# Recognition of an archaeal hydrolase by a nanobody

The target is L-2-amino-thiazoline-4-carboxylic acid hydrolase from Candidatus Bathyarchaeota archaeon, or possibly one domain of it: MLALLGRIVGKAVAEAVIEEYNIEKNDLEGLKTALENILPKVMQFEAALEEGKLKTRSNCPVYKKYKEWCDKGCIPMIESFARSFNPKIKVKRISREPDKCEFEFSVDT

The starting binder is a 115-residue nanobody: EVQLVESGGGLVQTGDSLRLSCAASGSTFSFFYMAWFRQAPGKQRELVARVFNNGDTYYADFAKVRFTISRDTAKQTVYLQMSSLRPEDTAVYYCAVDESFRDYWGQGTQVTVSS

Structure prediction before any mutation:
Amino acid sequence: MLALLGRIVGKAVAEAVIEEYNIEKNDLEGLKTALENILPKVMQFEAALEEGKLKTRSNCPVYKKYKEWCDKGCIPMIESFARSFNPKIKVKRISREPDKCEFEFSVDT
Amino acid sequence: EVQLVESGGGLVQTGDSLRLSCAASGSTFSFFYMAWFRQAPGKQRELVARVFNNGDTYYADFAKVRFTISRDTAKQTVYLQMSSLRPEDTAVYYCAVDESFRDYWGQGTQVTVSS
């Protein structure tokens, strides 16, 4: 159930963010712009786009209170969000610590 | 290239306090986080505390009450104030920072707490 909820939330939020911020860039650049407009408002967040990959890191607060969501809902949500910018985007969790999370996004060709 | 120098370790008695310092050099960028880890003999290295660029902090359960992490961004220095020290706190304490998606580590400073 959490994976399905994650996918629904990710897509809905991406659509809202694209409209609110008038994001014209598709692919990883659009994804980076969208994340940079929303995540720094609620957490420590950084992103870098290098050599066709988008790397992100955050001190996401959810793990401390909702561990099951981080384990089961987070990746489906993030992937669904990202695929609104290019359906071939894949996400990989590089690390998960109690207070820090890192992801890498790439386009599967 | 980032270099880290820890200081402030030593031999103390149970109940004592110590303040560890770690100065970072060789970088002009803000660190995403600065942190302290520790490694006791025969055990895996474990996170003690982390402070993020925006000031948010995280503490391991054993450290929440007795330890305080802080940073001086102008000096690129992170501190760990340790209070009510116990023999089980005996370890090599390592400073760590994250710069440009890379983790950098100091050489460590020994803290020994005697009974």
């Amino acid at each position: 159930m959490l994976a399905l909820l994650g996918r629904i939330v990710g897509k809905a939020v991406a659509e809202a963010v694209i409209e609110e911020y008038n994001i014209e860039k598709n692919d990883l650049e659009g994804l980076k712009t969208a994340l940079e407009n929303i995540l720094p408002k609620v957490m420590q967040f950084e992103a870098a786009l290098e050599e066709g990959k988008l790397k992100t890191r955050s001190n996401c607060p959810v793990y401390k209170k909702y561990k099951e969501w981080c384990d089961k809902g987070c990746i489906p949500m993030i992937e669904s969000f990202a695929r609104s910018f290019n359906p071939k985007i894949k996400v990989k969790r590089i690390s998960r610590e109690p207070d820090k999370c890192e992801f890498e996004f790439s386009v599967d060709t | 290239e980032v270099q880290l120098v820890e200081s402030g370790g030593g031999l103390v008695q149970t109940g004592d306090s110590l303040r560890l310092s770690c100065a970072a050099s060789g970088s002009t960028f803000s660190f995403f986080y600065m942190a302290w880890f520790r490694q006791a003999p025969g055990k895996q290295r474990e996170l003690v505390a982390r402070v993020f660029n925006n000031g948010d902090t995280y503490y391991a359960d054993f450290a929440k009450v007795r330890f305080t992490i802080s940073r001086d961004t102008a000096k690129q220095t992170v501190y760990l104030q340790m209070s009510s020290l116990r023999p089980e706190d005996t370890a090599v304490y390592y400073c760590a920072v994250d710069e440009s998606f890379r983790d950098y580590w100091g050489q460590g400073t020994q803290v020994t707490v005697s009974s």

Residues are numbered sequentially along each chain, not by an antibody scheme. The site comprises the target's strand segments Phe45–Ala48 and Lys55–Asn59, together with Met43, Gln44, the helical Lys64 and the charged stretch Glu97–Lys100. The binder's Phe32 (CDR1) and Phe101 (CDR3) lie against the strands, while its Arg50 (CDR2) forms salt bridges with target Glu97 and Asp99. All structures and binding outcomes here are computed predictions, not measurements.

Each step mutates the parent sequence, meaning the best design so far.

Step 1. Against the target, the N54Q variant is predicted to perform on par with the parent sequence. Like asparagine, glutamine at this CDR2 position rests against target Gln44 and makes a backbone hydrogen bond with it. The longer amide seems to add little, and Asn54 stays.

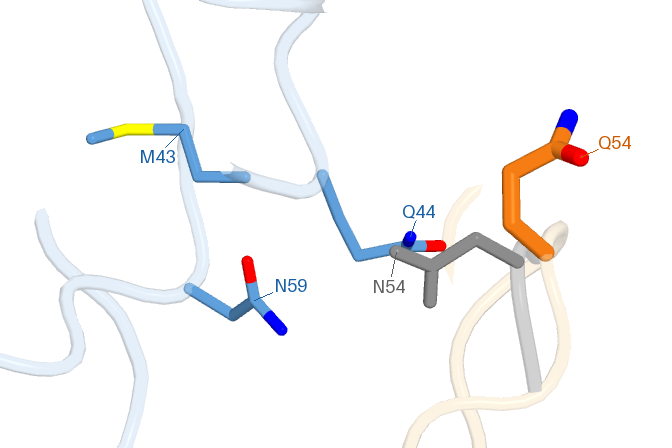
N54Q beside target Met43, Gln44 and Asn59, with the old side chain gray, the new one orange and target residues blue. Dashes in these pictures mark polar contacts in a single prediction; only those that persist from model to model count as bonds in the text.

Step 2. According to the structural model, F32Y greatly decreases binding. Phe32 nestles among target Gln44, Phe45, Glu46, Arg57 and Ser58, whereas the tyrosine variant cannot be placed reliably. This niche may lack room or a polar partner for the added hydroxyl, and Phe32 is kept.

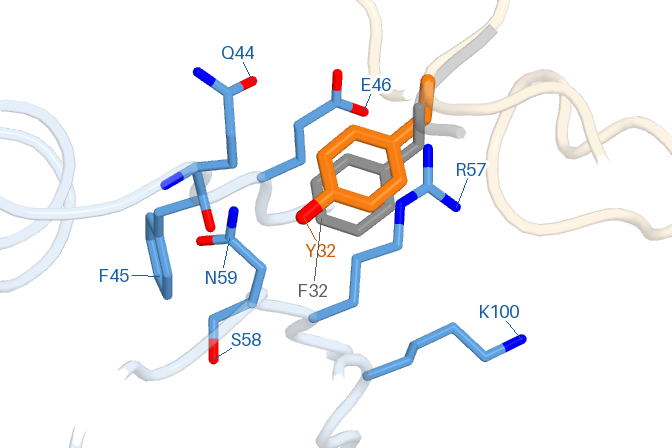
F32Y among target Gln44, Phe45, Glu46, Arg57 and Ser58.

Step 3. Y58F is predicted to leave binding essentially unchanged. Either ring at this CDR2 position lies against target Lys64, Pro98 and Asp99, suggesting that the hydroxyl is dispensable. With nothing gained, the parent sequence stands.

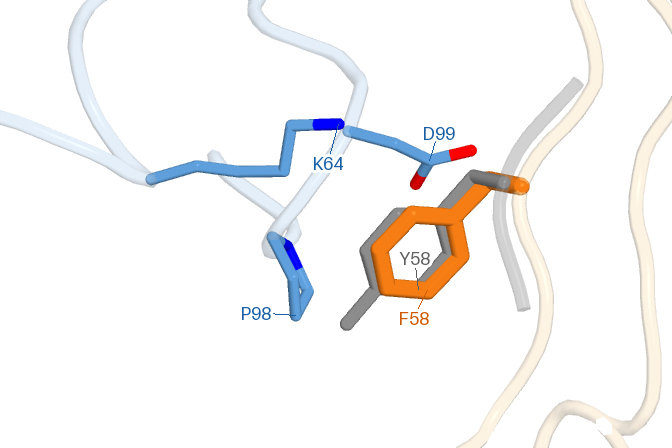
Y58F with target Lys64, Pro98 and Asp99.

Step 4. After F101G, the computed affinity is lower. Phe101 spans target Glu46–Ala48 and Lys55–Arg57, and without its side chain no dependable binding mode emerges. Lost packing and a more flexible CDR3 could both contribute, and the mutation is dropped.

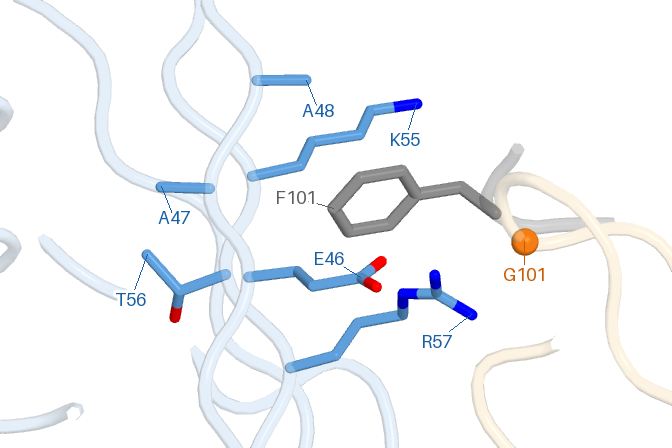
F101G over target Glu46–Ala48 and Lys55–Arg57.

Step 5. Introduced into CDR3, D98A roughly conserves the predicted affinity. Asp98 forms a salt bridge with target Arg57 but also sits near the like charge of target Glu102. Alanine only grazes Arg57, which now pairs with binder Asp103. That pairing and reduced repulsion may offset the lost bridge, but the mutation is not adopted.

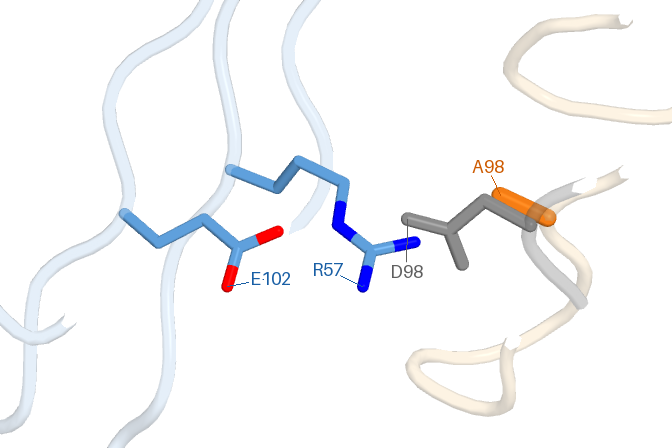
D98A near target Arg57 and Glu102.

Step 6. Taken on its own, Y58L appears in the model to disfavor binding strongly. Tyrosine's contacts with target Lys64, Pro98 and Asp99 give way to an uncertain complex. Since phenylalanine serves here, a flat ring probably matters more than hydrophobicity alone. Tyr58 remains.

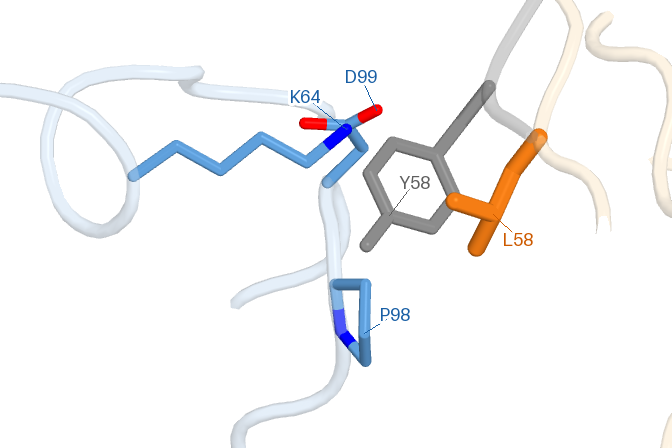
Y58L beside target Lys64, Pro98 and Asp99.

Step 7. The F101P variant is predicted to perform far worse than the parent sequence and is discarded. No convincing arrangement replaces phenylalanine's fit across the target strands. Proline removes the aromatic surface and also constrains the backbone, which may distort CDR3.

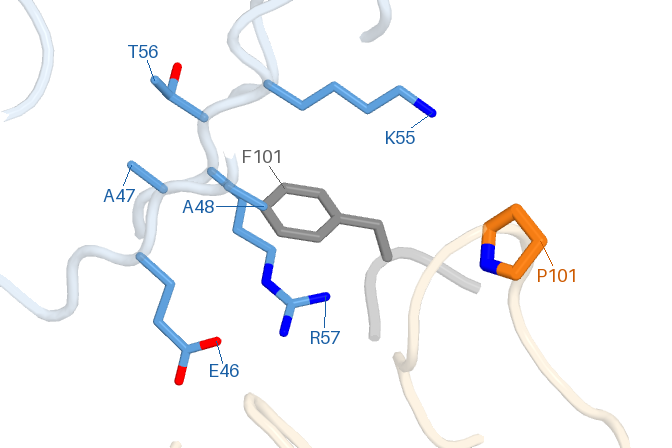
F101P laid onto the parent's pose, with target Glu46–Ala48 and Lys55–Arg57.

Step 8. According to the model, Y58D sharply decreases binding, and the binder's position becomes uncertain. Aspartate gives up the ring that meets target Pro98 and would bring negative charge near target Asp99. Either could be costly, and the parent sequence is retained.

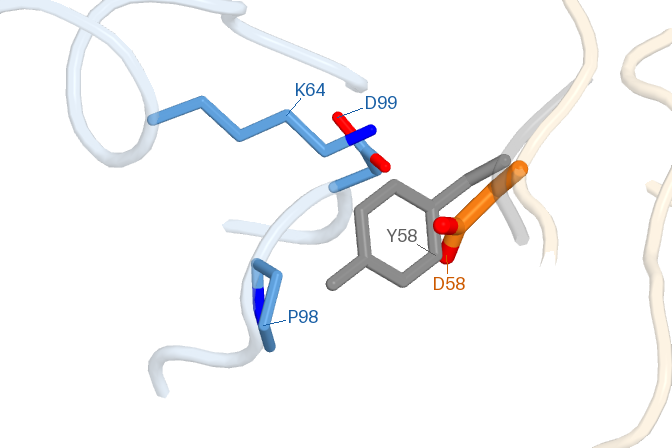
Y58D near target Lys64, Pro98 and Asp99.

Step 9. Y58Q is predicted to weaken binding severely and is set aside. Again no well-defined complex forms in the model. Glutamine is neutral, so losing the ring against target Lys64, Pro98 and Asp99 seems damaging even without charge repulsion.

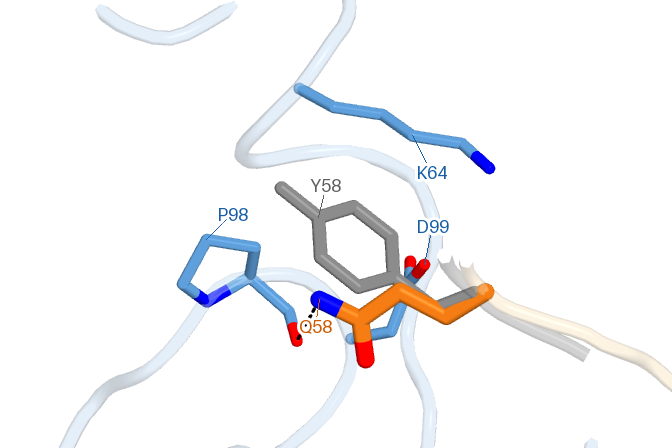
Y58Q with target Lys64, Pro98 and Asp99.

Step 10. After N53D, the expected affinity is about the same. Both residues merely brush target Gln44, so this CDR2 side chain is probably too peripheral for the added charge to matter. The parent sequence is unchanged.

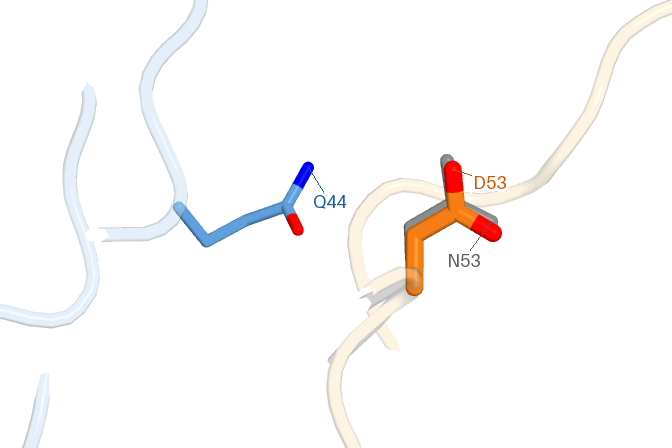
N53D next to target Gln44.

Step 11. Introduced into the binder, D98S gives an improved predicted affinity. A hydrogen bond replaces the salt bridge to target Arg57, and binder Phe101 gains a backbone hydrogen bond to target Glu46. Serine plausibly avoids repulsion from target Glu102 while keeping a polar link that alanine cannot offer. D98S joins the parent sequence.

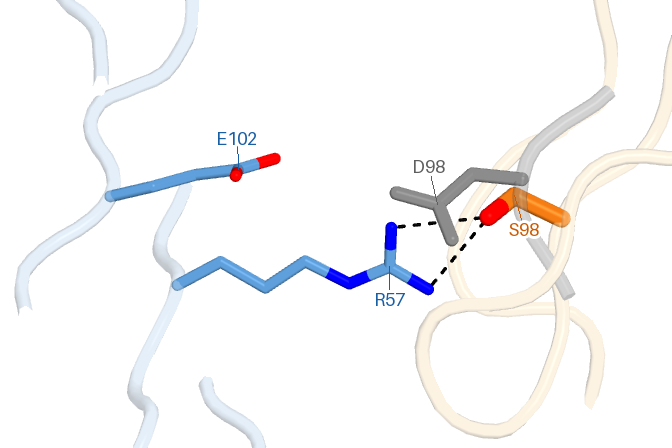
D98S with target Arg57 and Glu102.

Step 12. Taken on its own, F101V appears roughly binding-neutral in the model. Valine touches the same strand residues and keeps the backbone hydrogen bond to target Glu46. Binder Ser98 gains a hydrogen bond to Glu46, and binder Arg102 and Asp103 form salt bridges with target Glu50 and Arg57, respectively, while binder Phe52 loses contact with target Lys100. A smaller hydrophobic group thus seems adequate, perhaps helped by these adjustments. Phe101 stays.

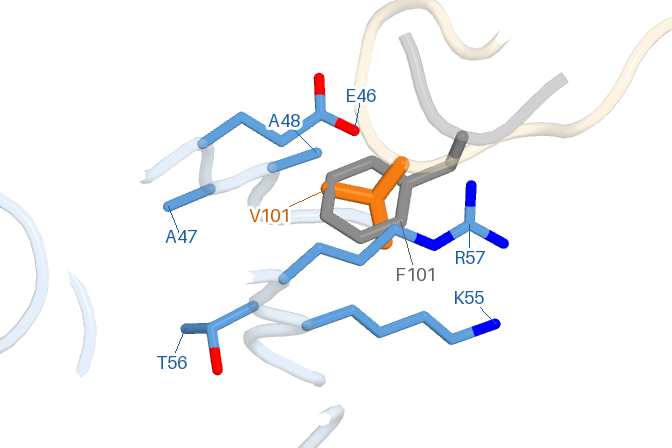
F101V over target Glu46–Ala48 and Lys55–Arg57.

Step 13. Against the target, the S100N variant is predicted to do about as well as the parent sequence. Either residue at this CDR3 position only skims target Glu46 and Arg57, so the amide apparently finds no useful partner. Ser100 is kept.

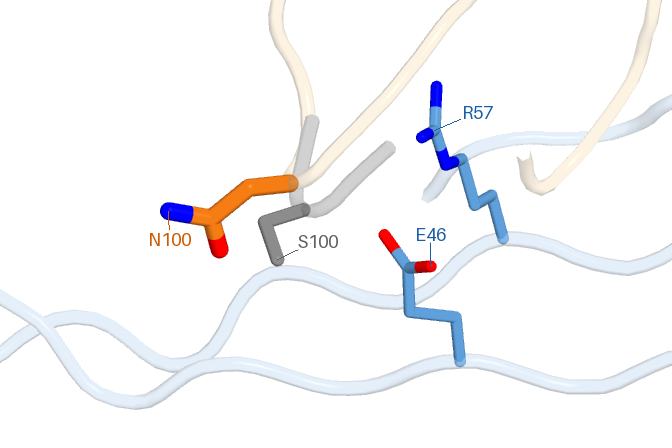
S100N near target Glu46 and Arg57.

Step 14. According to the structural model, F101Y decreases binding. Tyrosine hydrogen-bonds to the backbone of target Glu46 and Lys55, but loses contact with target Ala47 and its own backbone bond to Glu46. Accommodating the hydroxyl may shift the residue from a seat that phenylalanine and valine share. The mutation is rejected.

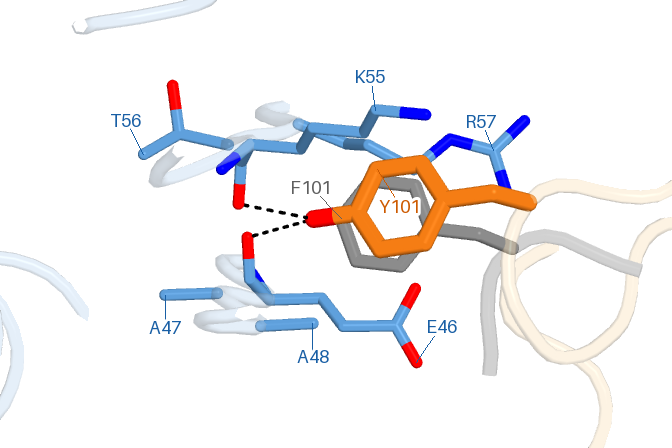
F101Y over target Glu46–Ala48 and Lys55–Arg57.

Step 15. Y58R is predicted to weaken binding. Tyrosine in the current parent touches target Pro98 and Asp99, whereas arginine retains only Asp99. Binder Phe52 also loses target Lys100, and binder Phe101 its backbone bond to target Glu46. Even a charge complementary to Asp99 seems unable to replace the ring, so Tyr58 stays.

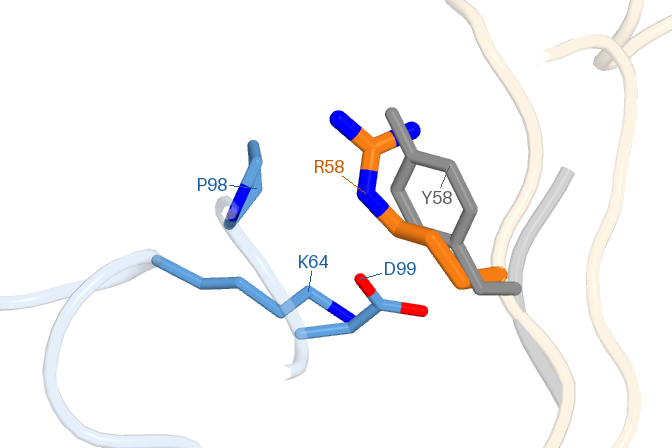
Y58R beside target Lys64, Pro98 and Asp99.

Step 16. After F52Y, the computed affinity is higher. This CDR2 ring still lies against target Gln44, Asn59 and Asp99, and now hydrogen-bonds to both the backbone and side chain of Asp99. These bonds probably outweigh the packing lost between the ring and target Lys100, and between binder Arg50 and Asp99. F52Y is carried forward.

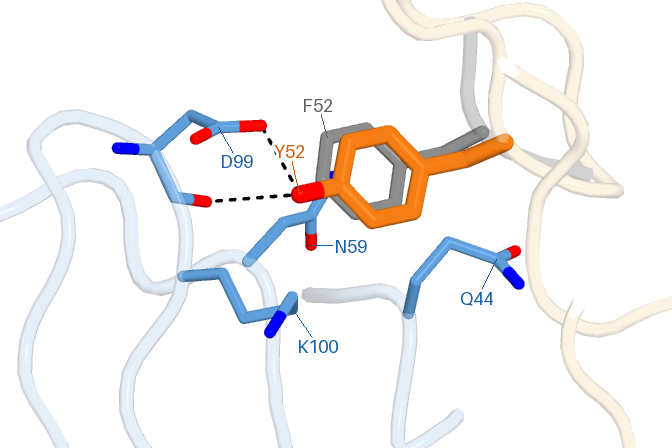
F52Y among target Gln44, Asn59, Asp99 and Lys100.

Step 17. Introduced into this parent, N53G improves the predicted affinity and is adopted. Glycine, like asparagine, scarcely reaches target Gln44, and binder Asn54 loses a hydrogen bond to that residue, though its backbone bond persists. The contacts do not explain the gain; glycine may let the CDR2 turn relax.

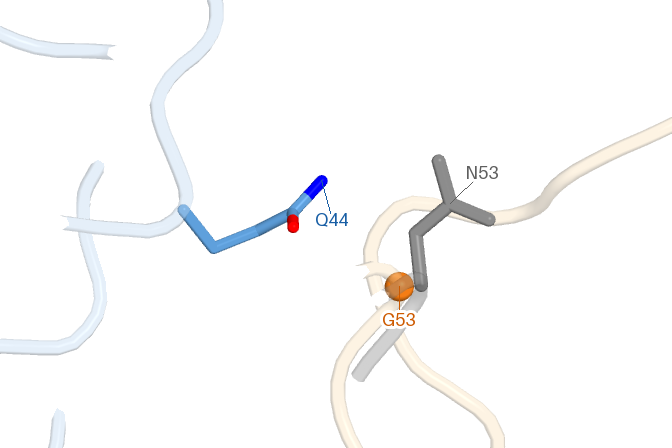
N53G next to target Gln44.

The best design carries F52Y, N53G and D98S: EVQLVESGGGLVQTGDSLRLSCAASGSTFSFFYMAWFRQAPGKQRELVARVYGNGDTYYADFAKVRFTISRDTAKQTVYLQMSSLRPEDTAVYYCAVSESFRDYWGQGTQVTVSS

It is predicted to bind far better than the starting nanobody, although its modelled interface is only moderately certain.

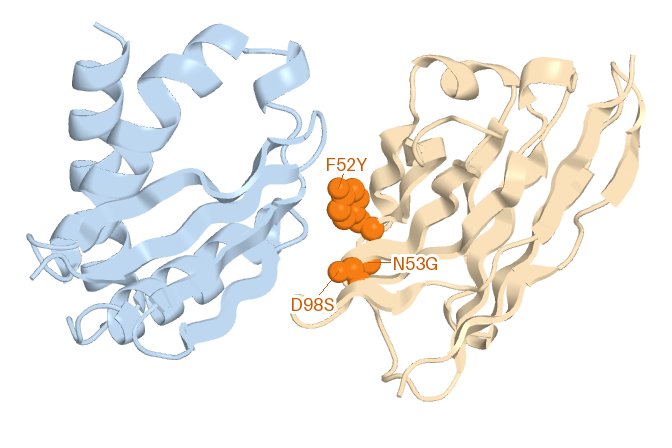
The final complex, with the target pale blue, the binder pale orange and the mutations F52Y, N53G and D98S as orange spheres.

For this target, the predictions favor nonpolar side chains over the strands: phenylalanine at binder position 32, and phenylalanine or, at least alongside Ser98, valine at 101. Around target Pro98 and Asp99 they favor an aromatic ring at binder position 58 and a hydrogen-bonding tyrosine at 52. Binder Arg50 supplies salt bridges nearby, though no mutation tests it. A small, neutral hydrogen-bonding residue suits position 98, facing target Arg57, and glycine suits 53, while 54 and 100 tolerate the polar replacements tried.

The predictions disfavor tyrosine at 32 or 101, glycine or proline at 101, and every nonaromatic residue tried at 58. An added hydroxyl appears to help where it finds a partner while the ring keeps its main seat, so each aromatic position has to be judged by its own surroundings.